Student: This site on adenosylmethionine--8-amino-7-oxononanoate transaminase from Planctomycetia mixes greasy side chains with several glutamates and an arginine. How does an antibody Fv cover the greasy parts without leaving those charges cut off from both water and partners?

The target sequence is: MAAKLVGSITAISESGDLISDISHDQLADAPRDEKTTITCDEHRTLGIYPADHQQPEMTYVAVMGGSGFLELCIVGESAAAFLGIRPGAKVEISW

The starting Fv is: VH: QVQLQESGPGLVKPSETLSLTCTVSGFSVGDSALHWVRQAPGKGLEWLGVIFRSGRIHYNTPFTSRLTISVDTSKNQFSLKLSSVTAADTAVYYCARMKGLVLDHWGQGTLVTVSS VL: EIVLTQSPDFQSVTPKEKVTITCRASQSVIFYLHWYQQKPDQSPKLLIKHADKLESGIPSRFSGSGSGTDFTLTINSLEAEDAATYYCQQAHTAPLTFGQGTKLEIK

Here is the predicted structure of the unmutated complex.
Amino acid sequence: MAAKLVGSITAISESGDLISDISHDQLADAPRDEKTTITCDEHRTLGIYPADHQQPEMTYVAVMGGSGFLELCIVGESAAAFLGIRPGAKVEISW
Amino acid sequence: QVQLQESGPGLVKPSETLSLTCTVSGFSVGDSALHWVRQAPGKGLEWLGVIFRSGRIHYNTPFTSRLTISVDTSKNQFSLKLSSVTAADTAVYYCARMKGLVLDHWGQGTLVTVSS
Amino acid sequence: EIVLTQSPDFQSVTPKEKVTITCRASQSVIFYLHWYQQKPDQSPKLLIKHADKLESGIPSRFSGSGSGTDFTLTINSLEAEDAATYYCQQAHTAPLTFGQGTKLEIK
Repeated sequence: MAAKLVGSITAISESGDLISDISHDQLADAPRDEKTTITCDEHRTLGIYPADHQQPEMTYVAVMGGSGFLELCIVGESAAAFLGIRPGAKVEISW
Repeated sequence: QVQLQESGPGLVKPSETLSLTCTVSGFSVGDSALHWVRQAPGKGLEWLGVIFRSGRIHYNTPFTSRLTISVDTSKNQFSLKLSSVTAADTAVYYCARMKGLVLDHWGQGTLVTVSS
Repeated sequence: EIVLTQSPDFQSVTPKEKVTITCRASQSVIFYLHWYQQKPDQSPKLLIKHADKLESGIPSRFSGSGSGTDFTLTINSLEAEDAATYYCQQAHTAPLTFGQGTKLEIK
């Protein structure tokens, strides 16, 4: 059986990271590896990374950030600007 | 209407600096990541570098010592300088806009020939 | 650096046939693989973005598929105007890289 969580982007950080309303607790059963797909608008990425990940510059990653919520990031740049995603956008996590 | 147009000298002597300008319209240079790509005659596409909205720049590794990308927001332009050119730098040079991690609009390209 | 290898390098094709072009990445680019068409003396034109999303204004005979390391561009019923060189390009990791190109000619 496929599992799914749905939330939304609620804020944009000063650096342009997209902050969702999906908490650590909601993701307790979600694998952190590439079995988990994160979808927002037309953009997809795989896996959920810790804040101290070593992903390369320009990589689109989903991160469990210091906010306590799932964040969507591009390493070294603004995810909001590059992806054209605004607050209110639907976020879907599936595994 | 998004448009990009490259301009600059078509002929550059070996060991000199190649200098190109991309003039954009339909958007502000400050609102997008902007790229330079080149294509040697009869060859494939080679990415040179990007300038991000923040002003941060990433050059392709072979060019880090020779390539400078800059932006002039007052003229809505961004520029490329490639120093110490050789015949291997003869190519069509394109500027391109990135949106959503895609190069969605390209200039028409300008041929630069390096010859003595 | 992520190397993209296209196949074939060259193909002579008959109109209305199905054409398949492949692109293999040396490491995963997830879904950030794009396809461009380039006609002689023209700049590249975006066809397919994010592996499988058709760009606005591009005919529906073009489609893309794949994820990770193996990707395909398909032209379902080739038209004469489709004679061009096709490039895949990854935007997952800098430096951005292109495949070597696939040239399609009309028989």

Tutor: We can compare each variant with the incumbent, the best design so far. Every structure and binding verdict here comes from computation, not from experiment. Residues are numbered sequentially along each chain, not by an antibody convention.

Student: Heavy-chain Arg56, in CDR-H2, forms a salt bridge with target Glu57 and a hydrogen bond to the backbone of target Gly76. Would R56Y strengthen the predicted grip?

Tutor: No, the modelled grip is far weaker, and the variant has no reliable placement on the target. Tyrosine lacks the positive charge, which probably matters beside these acidic loops.

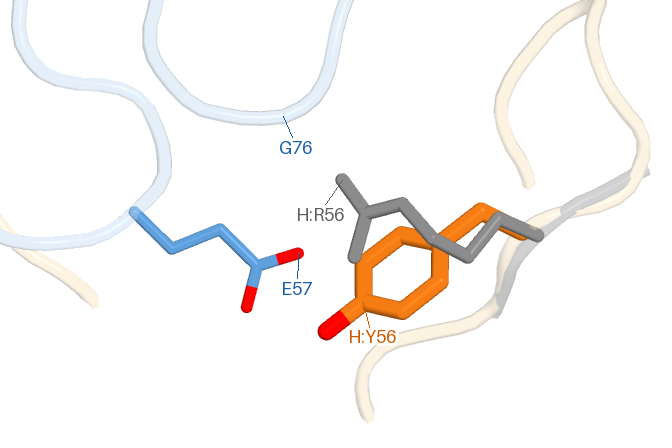
Heavy-chain R56Y is laid onto the incumbent's pose, with the old side chain gray, the new one orange, and target Glu57 and Gly76 blue. Dashes in these pictures mark polar contacts in a single prediction; the discussion ignores those that don't recur across predictions.

Student: The next trial combines heavy-chain F52Y and H58R with light-chain L96F. Heavy-chain Phe52 rests against target Met58, Glu77 and Phe82, heavy-chain His58 hydrogen-bonds to target Glu57, and light-chain Leu96 touches target Met58. True or false: predicted binding changes very little.

Tutor: False; it is predicted to deteriorate, and the pose becomes uncertain. All three side chains grow, so crowding around target Met58 is plausible, but no single edit can be blamed.

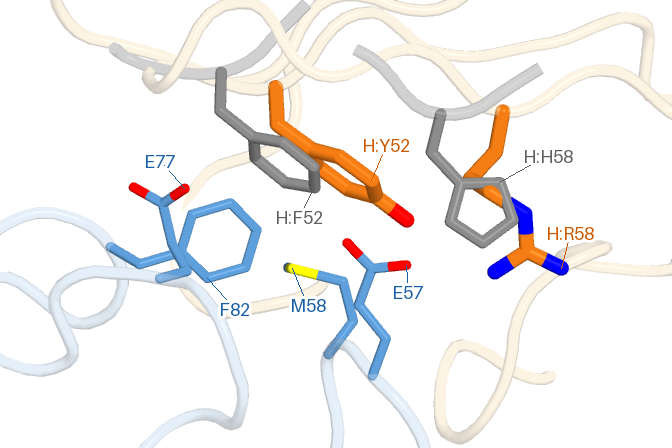
Heavy-chain F52Y and H58R appear with target Glu57, Met58, Glu77 and Phe82.

Student: Light-chain Asp52, in CDR-L2, makes a salt bridge with target Arg44. Does D52T hurt?

Tutor: Yes, predicted binding suffers badly, and no dependable complex emerges. Neutral threonine presumably cannot replace the carboxylate as a partner for that arginine.

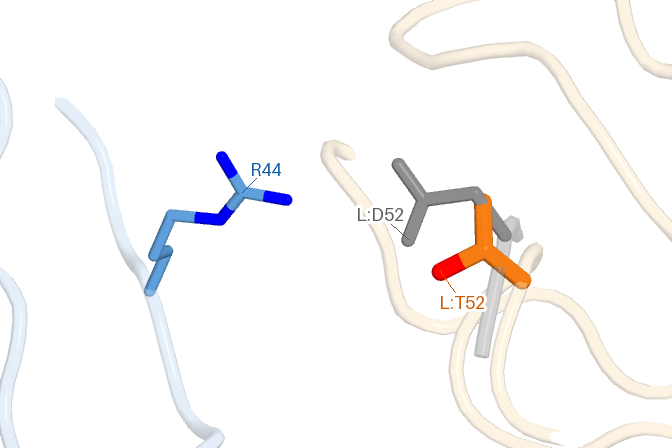
Light-chain D52T is shown beside target Arg44.

Student: Heavy-chain Gly100, in CDR-H3, hydrogen-bonds to target Phe82, backbone to backbone. Would G100L tighten the modelled hold?

Tutor: No, the modelled hold loosens greatly, with the new contacts unresolved. Such a close backbone approach may leave no room for a side chain, or the loop may need a shape that glycine adopts more easily.

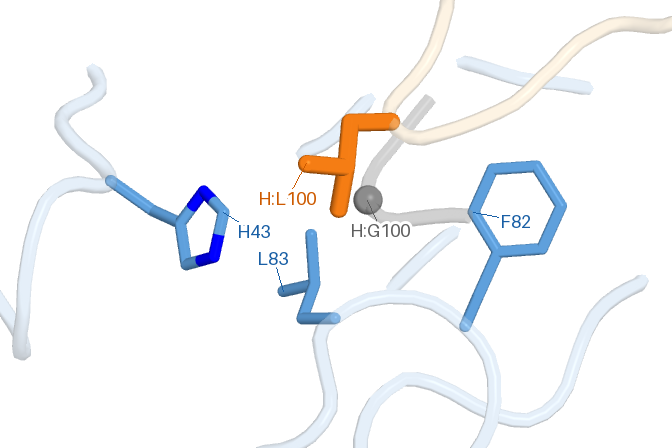
Heavy-chain G100L is drawn with target His43, Phe82 and Leu83.

Student: Now take light-chain F31H, Y32F and L96D together. In CDR-L1, Phe31 lies against target Arg44 and Leu46, and Tyr32 against target Tyr60; in CDR-L3, Leu96 meets target Met58. True or false: these edits make little difference.

Tutor: False; computed binding deteriorates sharply, without a trustworthy pose. Putting aspartate against a methionine could be costly, though this trial cannot separate that from the two ring changes.

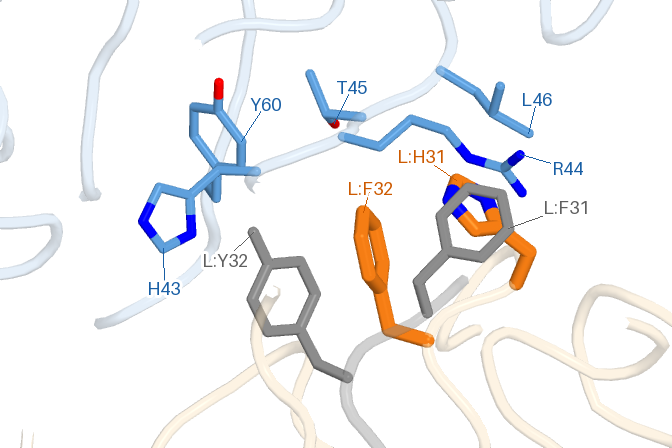
Light-chain F31H and Y32F appear with target His43, Arg44, Leu46 and Tyr60.

Student: Heavy-chain Leu101, in CDR-H3, nestles among target Ile74, Phe82 and Leu83. Does L101W hurt?

Tutor: Yes, it hurts predicted binding, and the Fv's position is left in doubt. Tryptophan is also hydrophobic, so the likelier trouble is fitting its broad, rigid ring into this patch.

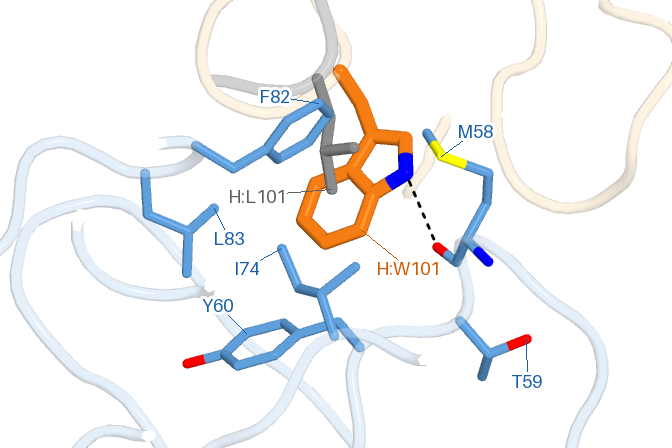
Heavy-chain L101W is shown with target Met58, Tyr60, Ile74, Phe82 and Leu83.

Student: Return to heavy-chain Arg56 and its links to target Glu57 and Gly76. Would R56G strengthen the computed grip?

Tutor: No, the computed grip weakens, and no clear pose results. Glycine and tyrosine both falling short suggests that the arginine's charge and reach matter.

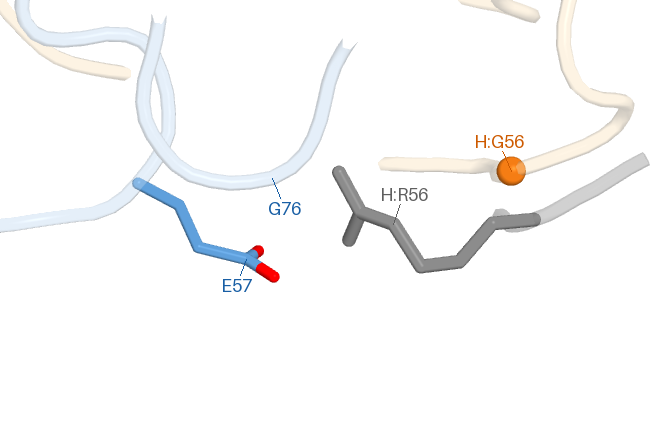
Heavy-chain R56G is drawn beside target Glu57 and Gly76.

Student: Another trial joins heavy-chain F52Y and R56N with light-chain L96F. The phenylalanine touches target Met58, Glu77 and Phe82, the arginine holds target Glu57 and Gly76, and the leucine meets target Met58. True or false: predicted binding barely moves.

Tutor: False; it is predicted to fall steeply, and the arrangement is too uncertain to read. Losing the arginine is a reasonable suspect, given its single edits, but the other two may contribute.

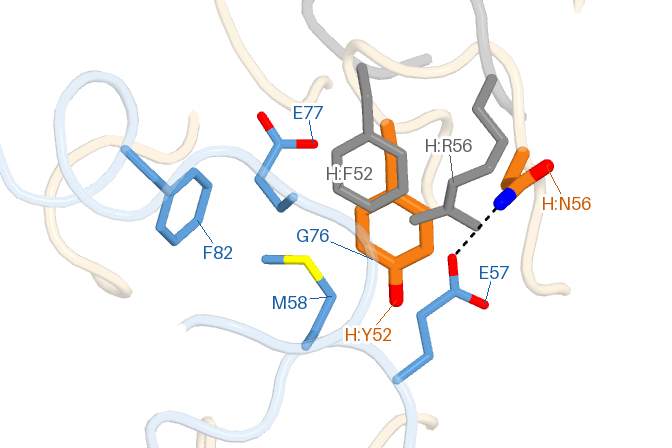
Heavy-chain F52Y and R56N appear with target Glu57, Met58, Gly76, Glu77 and Phe82.

Student: Heavy-chain Ser54, in CDR-H2, only grazes target Glu77. Does S54G hurt?

Tutor: No, predicted binding is essentially unchanged. Glycine makes no lasting target contact, and the serine apparently contributes little in this design. The starting Fv remains the incumbent.

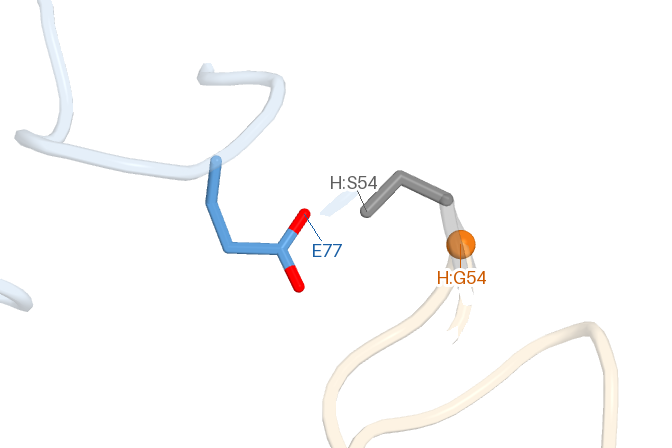
Heavy-chain S54G is shown with target Glu77.

Student: Light-chain His50, in CDR-L2, leans on target His43 and makes a backbone hydrogen bond to target Arg44. Would H50N improve the modelled hold?

Tutor: No, the modelled hold is weaker, with no settled placement. Asparagine can still form hydrogen bonds, so the missing ingredient may be the packing surface of the histidine ring.

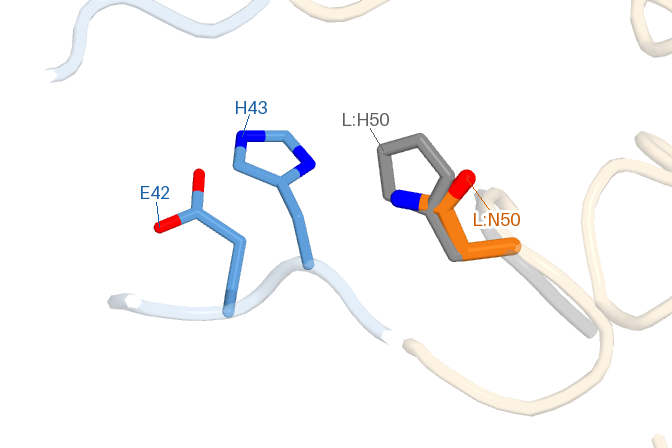
Light-chain H50N is drawn with target Glu42 and His43.

Student: In the same loop, light-chain Lys53 puts a positive charge near target Arg44, itself positive. True or false: K53L changes predicted binding very little.

Tutor: True. Leucine removes the like charge and rests against target Glu42, yet the prediction is about level, so the lysine stays. Perhaps water already screens the repulsion.

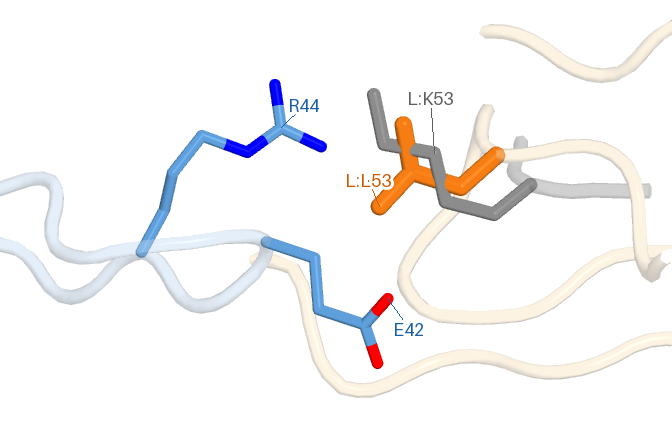
Light-chain K53L appears with target Glu42 and Arg44.

Student: Light-chain Ile30, in CDR-L1, sits against target Leu46. Does I30A hurt?

Tutor: No, it helps predicted binding greatly, and this variant becomes the incumbent. Alanine still touches target Leu46, while light-chain Ser28 gains a hydrogen bond to target Glu34 and light-chain Phe31 reaches target Thr37. The smaller side chain probably lets the loop settle closer, bringing its neighbours into play.

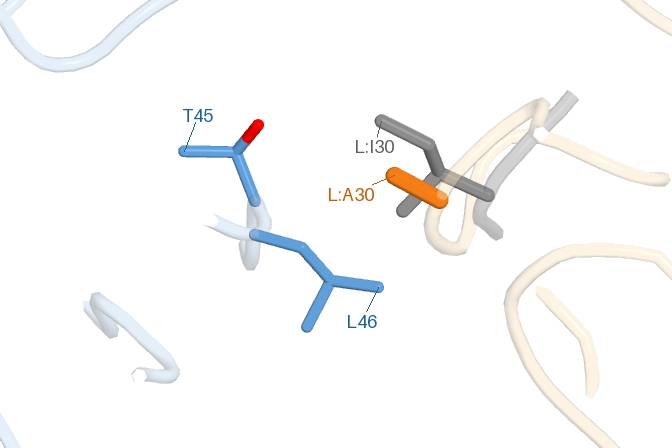
Light-chain I30A is shown with target Thr45 and Leu46.

Student: In this incumbent, heavy-chain Ser54 still just brushes target Glu77. Would S54Y strengthen the predicted grip?

Tutor: No, the predicted grip weakens. Tyrosine finds no consistent partner on the target, but neither does the tolerated glycine, so the contacts do not explain the loss.

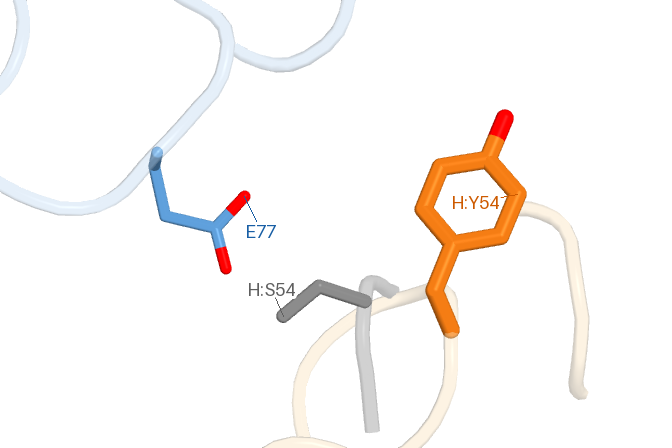
Heavy-chain S54Y is drawn with target Glu77.

Student: Heavy-chain Arg56 now lies along target Glu57, keeping that salt bridge and its bond to target Gly76. True or false: with light-chain Ala30 in place, heavy-chain R56G matters very little.

Tutor: False; computed binding deteriorates again. Glycine has no stable contact with the target, and the light-chain gain does not seem to make the arginine dispensable.

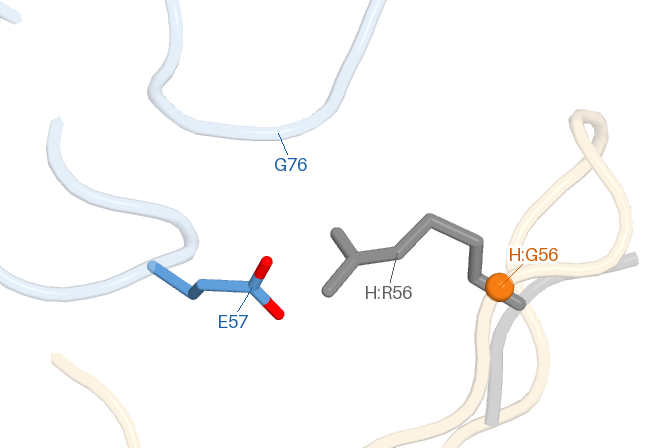
Heavy-chain R56G appears beside target Glu57 and Gly76.

Student: Heavy-chain Phe52, in CDR-H2, spans target Met58, Glu77 and Phe82. Does F52K hurt?

Tutor: Yes, it hurts modelled binding. Lysine keeps target Met58 and Glu77 and forms a salt bridge with target Glu57, but leaves target Phe82. Light-chain His92 gains a backbone hydrogen bond to target Thr59, while heavy-chain His58 loses its bond to target Glu57 and light-chain Leu96 comes off target Met58. The new charge pair probably cannot repay the lost packing and hydrogen bond.

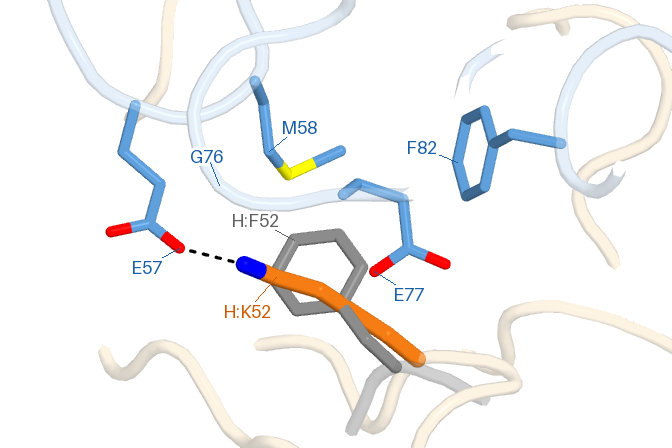
Heavy-chain F52K is shown with target Glu57, Met58, Glu77 and Phe82.

Student: Light-chain Thr93, in CDR-L3, rests on target Pro56. Would T93S tighten the computed hold?

Tutor: Yes, computed binding strengthens, and the edit joins the incumbent. Serine keeps the proline contact, light-chain His92 gains a backbone hydrogen bond to target Thr59, and target Phe82 trades contact with heavy-chain Met98 for heavy-chain Arg53. Dropping a methyl group may let the light-chain loop align better.

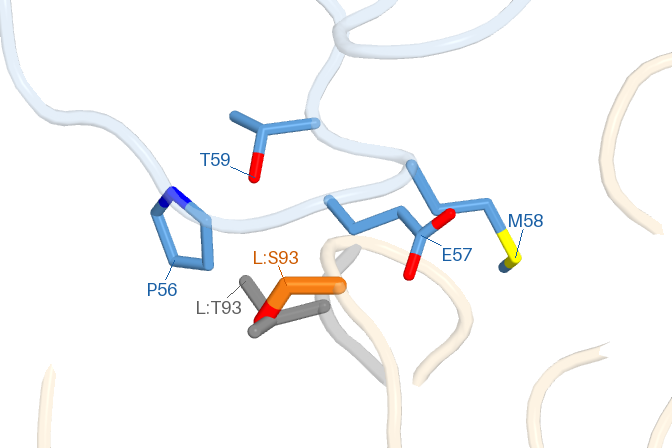
Light-chain T93S is drawn with target Pro56, Glu57, Met58 and Thr59.

Student: Heavy-chain Ala33, in CDR-H1, touches target Phe82. True or false: A33N leaves predicted binding much the same.

Tutor: False; it is predicted to improve, and the edit is carried forward. Asparagine also touches target Phe82, and heavy-chain Met98 returns to that residue as heavy-chain Arg53 leaves it. Light-chain His92 loses a backbone-to-backbone bond with target Thr59. Asparagine may fill the space better, but these mixed changes give no clear explanation.

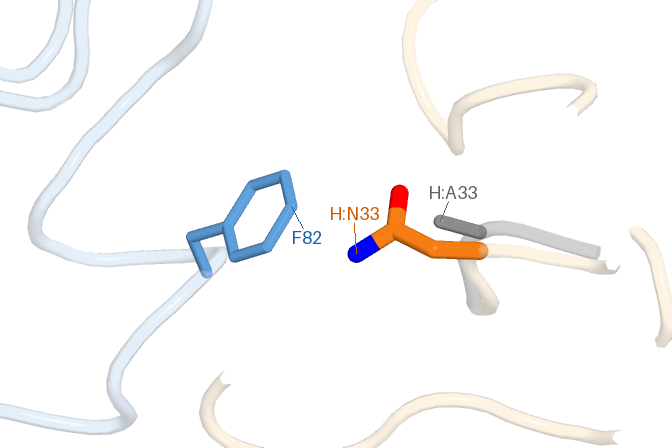
Heavy-chain A33N appears beside target Phe82.

Student: Consider heavy-chain R53L with light-chain Y32N and A94L. Heavy-chain Arg53 skims target Ala81. Light-chain Tyr32 hydrogen-bonds to target His43 and leans on target Tyr60, while light-chain Ala94 bonds backbone to backbone with target Glu57. Does the combination hurt?

Tutor: No, it helps predicted binding, and all three edits are kept. Heavy-chain Leu53 settles on target Ala81, light-chain Leu94 meets target Met58, and light-chain Asn32 has no persistent target contact. Heavy-chain Leu101 picks up target Ile74, though it and heavy-chain Met98 lose target Phe82, and heavy-chain His58 loses its hydrogen bond to target Glu57. The added hydrophobic packing may outweigh those losses, but credit belongs to the set.

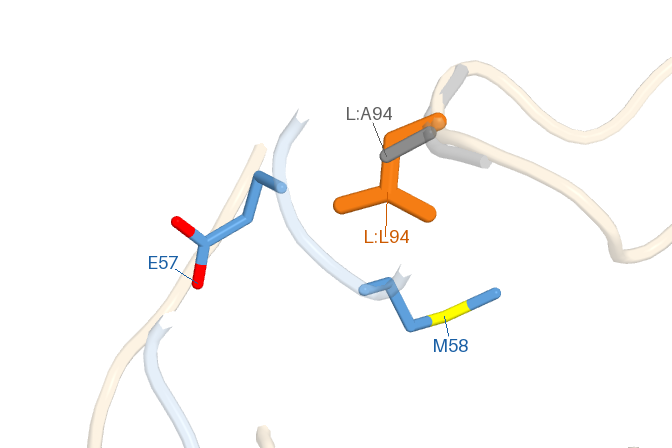
Light-chain A94L is shown with target Glu57 and Met58.

Student: Which design comes out best overall?

Tutor: This incumbent, which is predicted to bind far better than the start. It carries heavy-chain A33N and R53L with light-chain I30A, Y32N, T93S and A94L.

Its sequence is: VH: QVQLQESGPGLVKPSETLSLTCTVSGFSVGDSNLHWVRQAPGKGLEWLGVIFLSGRIHYNTPFTSRLTISVDTSKNQFSLKLSSVTAADTAVYYCARMKGLVLDHWGQGTLVTVSS VL: EIVLTQSPDFQSVTPKEKVTITCRASQSVAFNLHWYQQKPDQSPKLLIKHADKLESGIPSRFSGSGSGTDFTLTINSLEAEDAATYYCQQAHSLPLTFGQGTKLEIK

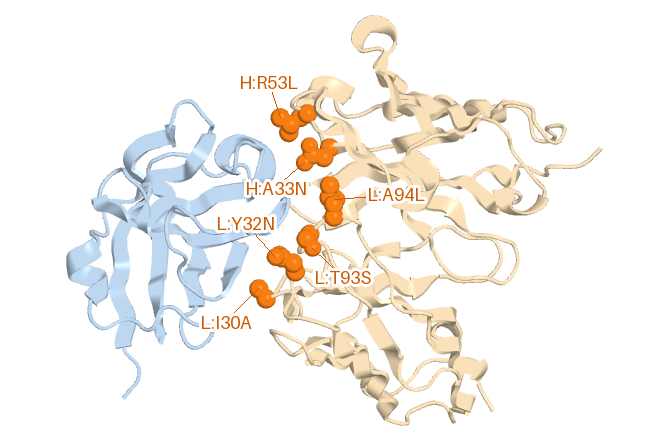
The whole final complex shows the target in pale blue and the binder in pale orange, with side chains that differ from the start as orange spheres.

Student: So what does this target want from a binder?

Tutor: The predictions favor matched charges alongside closely fitted packing. They favor arginine at heavy-chain 56, which pairs with target Glu57 and Glu77 in the best design, and aspartate at light-chain 52 for target Arg44. Across target Met58, Ile74, Phe82 and Leu83, they favor the heavy chain's aromatic Phe52, aliphatic Leu101 and compact Asn33, with its Gly100 allowing a backbone hydrogen bond.

On the light chain, they favor small residues at 30 and 93, facing target Leu46 and Pro56, and keeping the His50 ring. Light-chain Phe31 covers the strand around target Arg44, and leucines at heavy-chain 53 and light-chain 94 add packing, though these positions are changed only in combinations.

The predictions argue against removing either charged anchor, swapping heavy-chain Phe52 for lysine, or adding bulk at heavy-chain 54, 100 or 101. They favor side chains that fit their own spot while letting their neighbours reach the target too.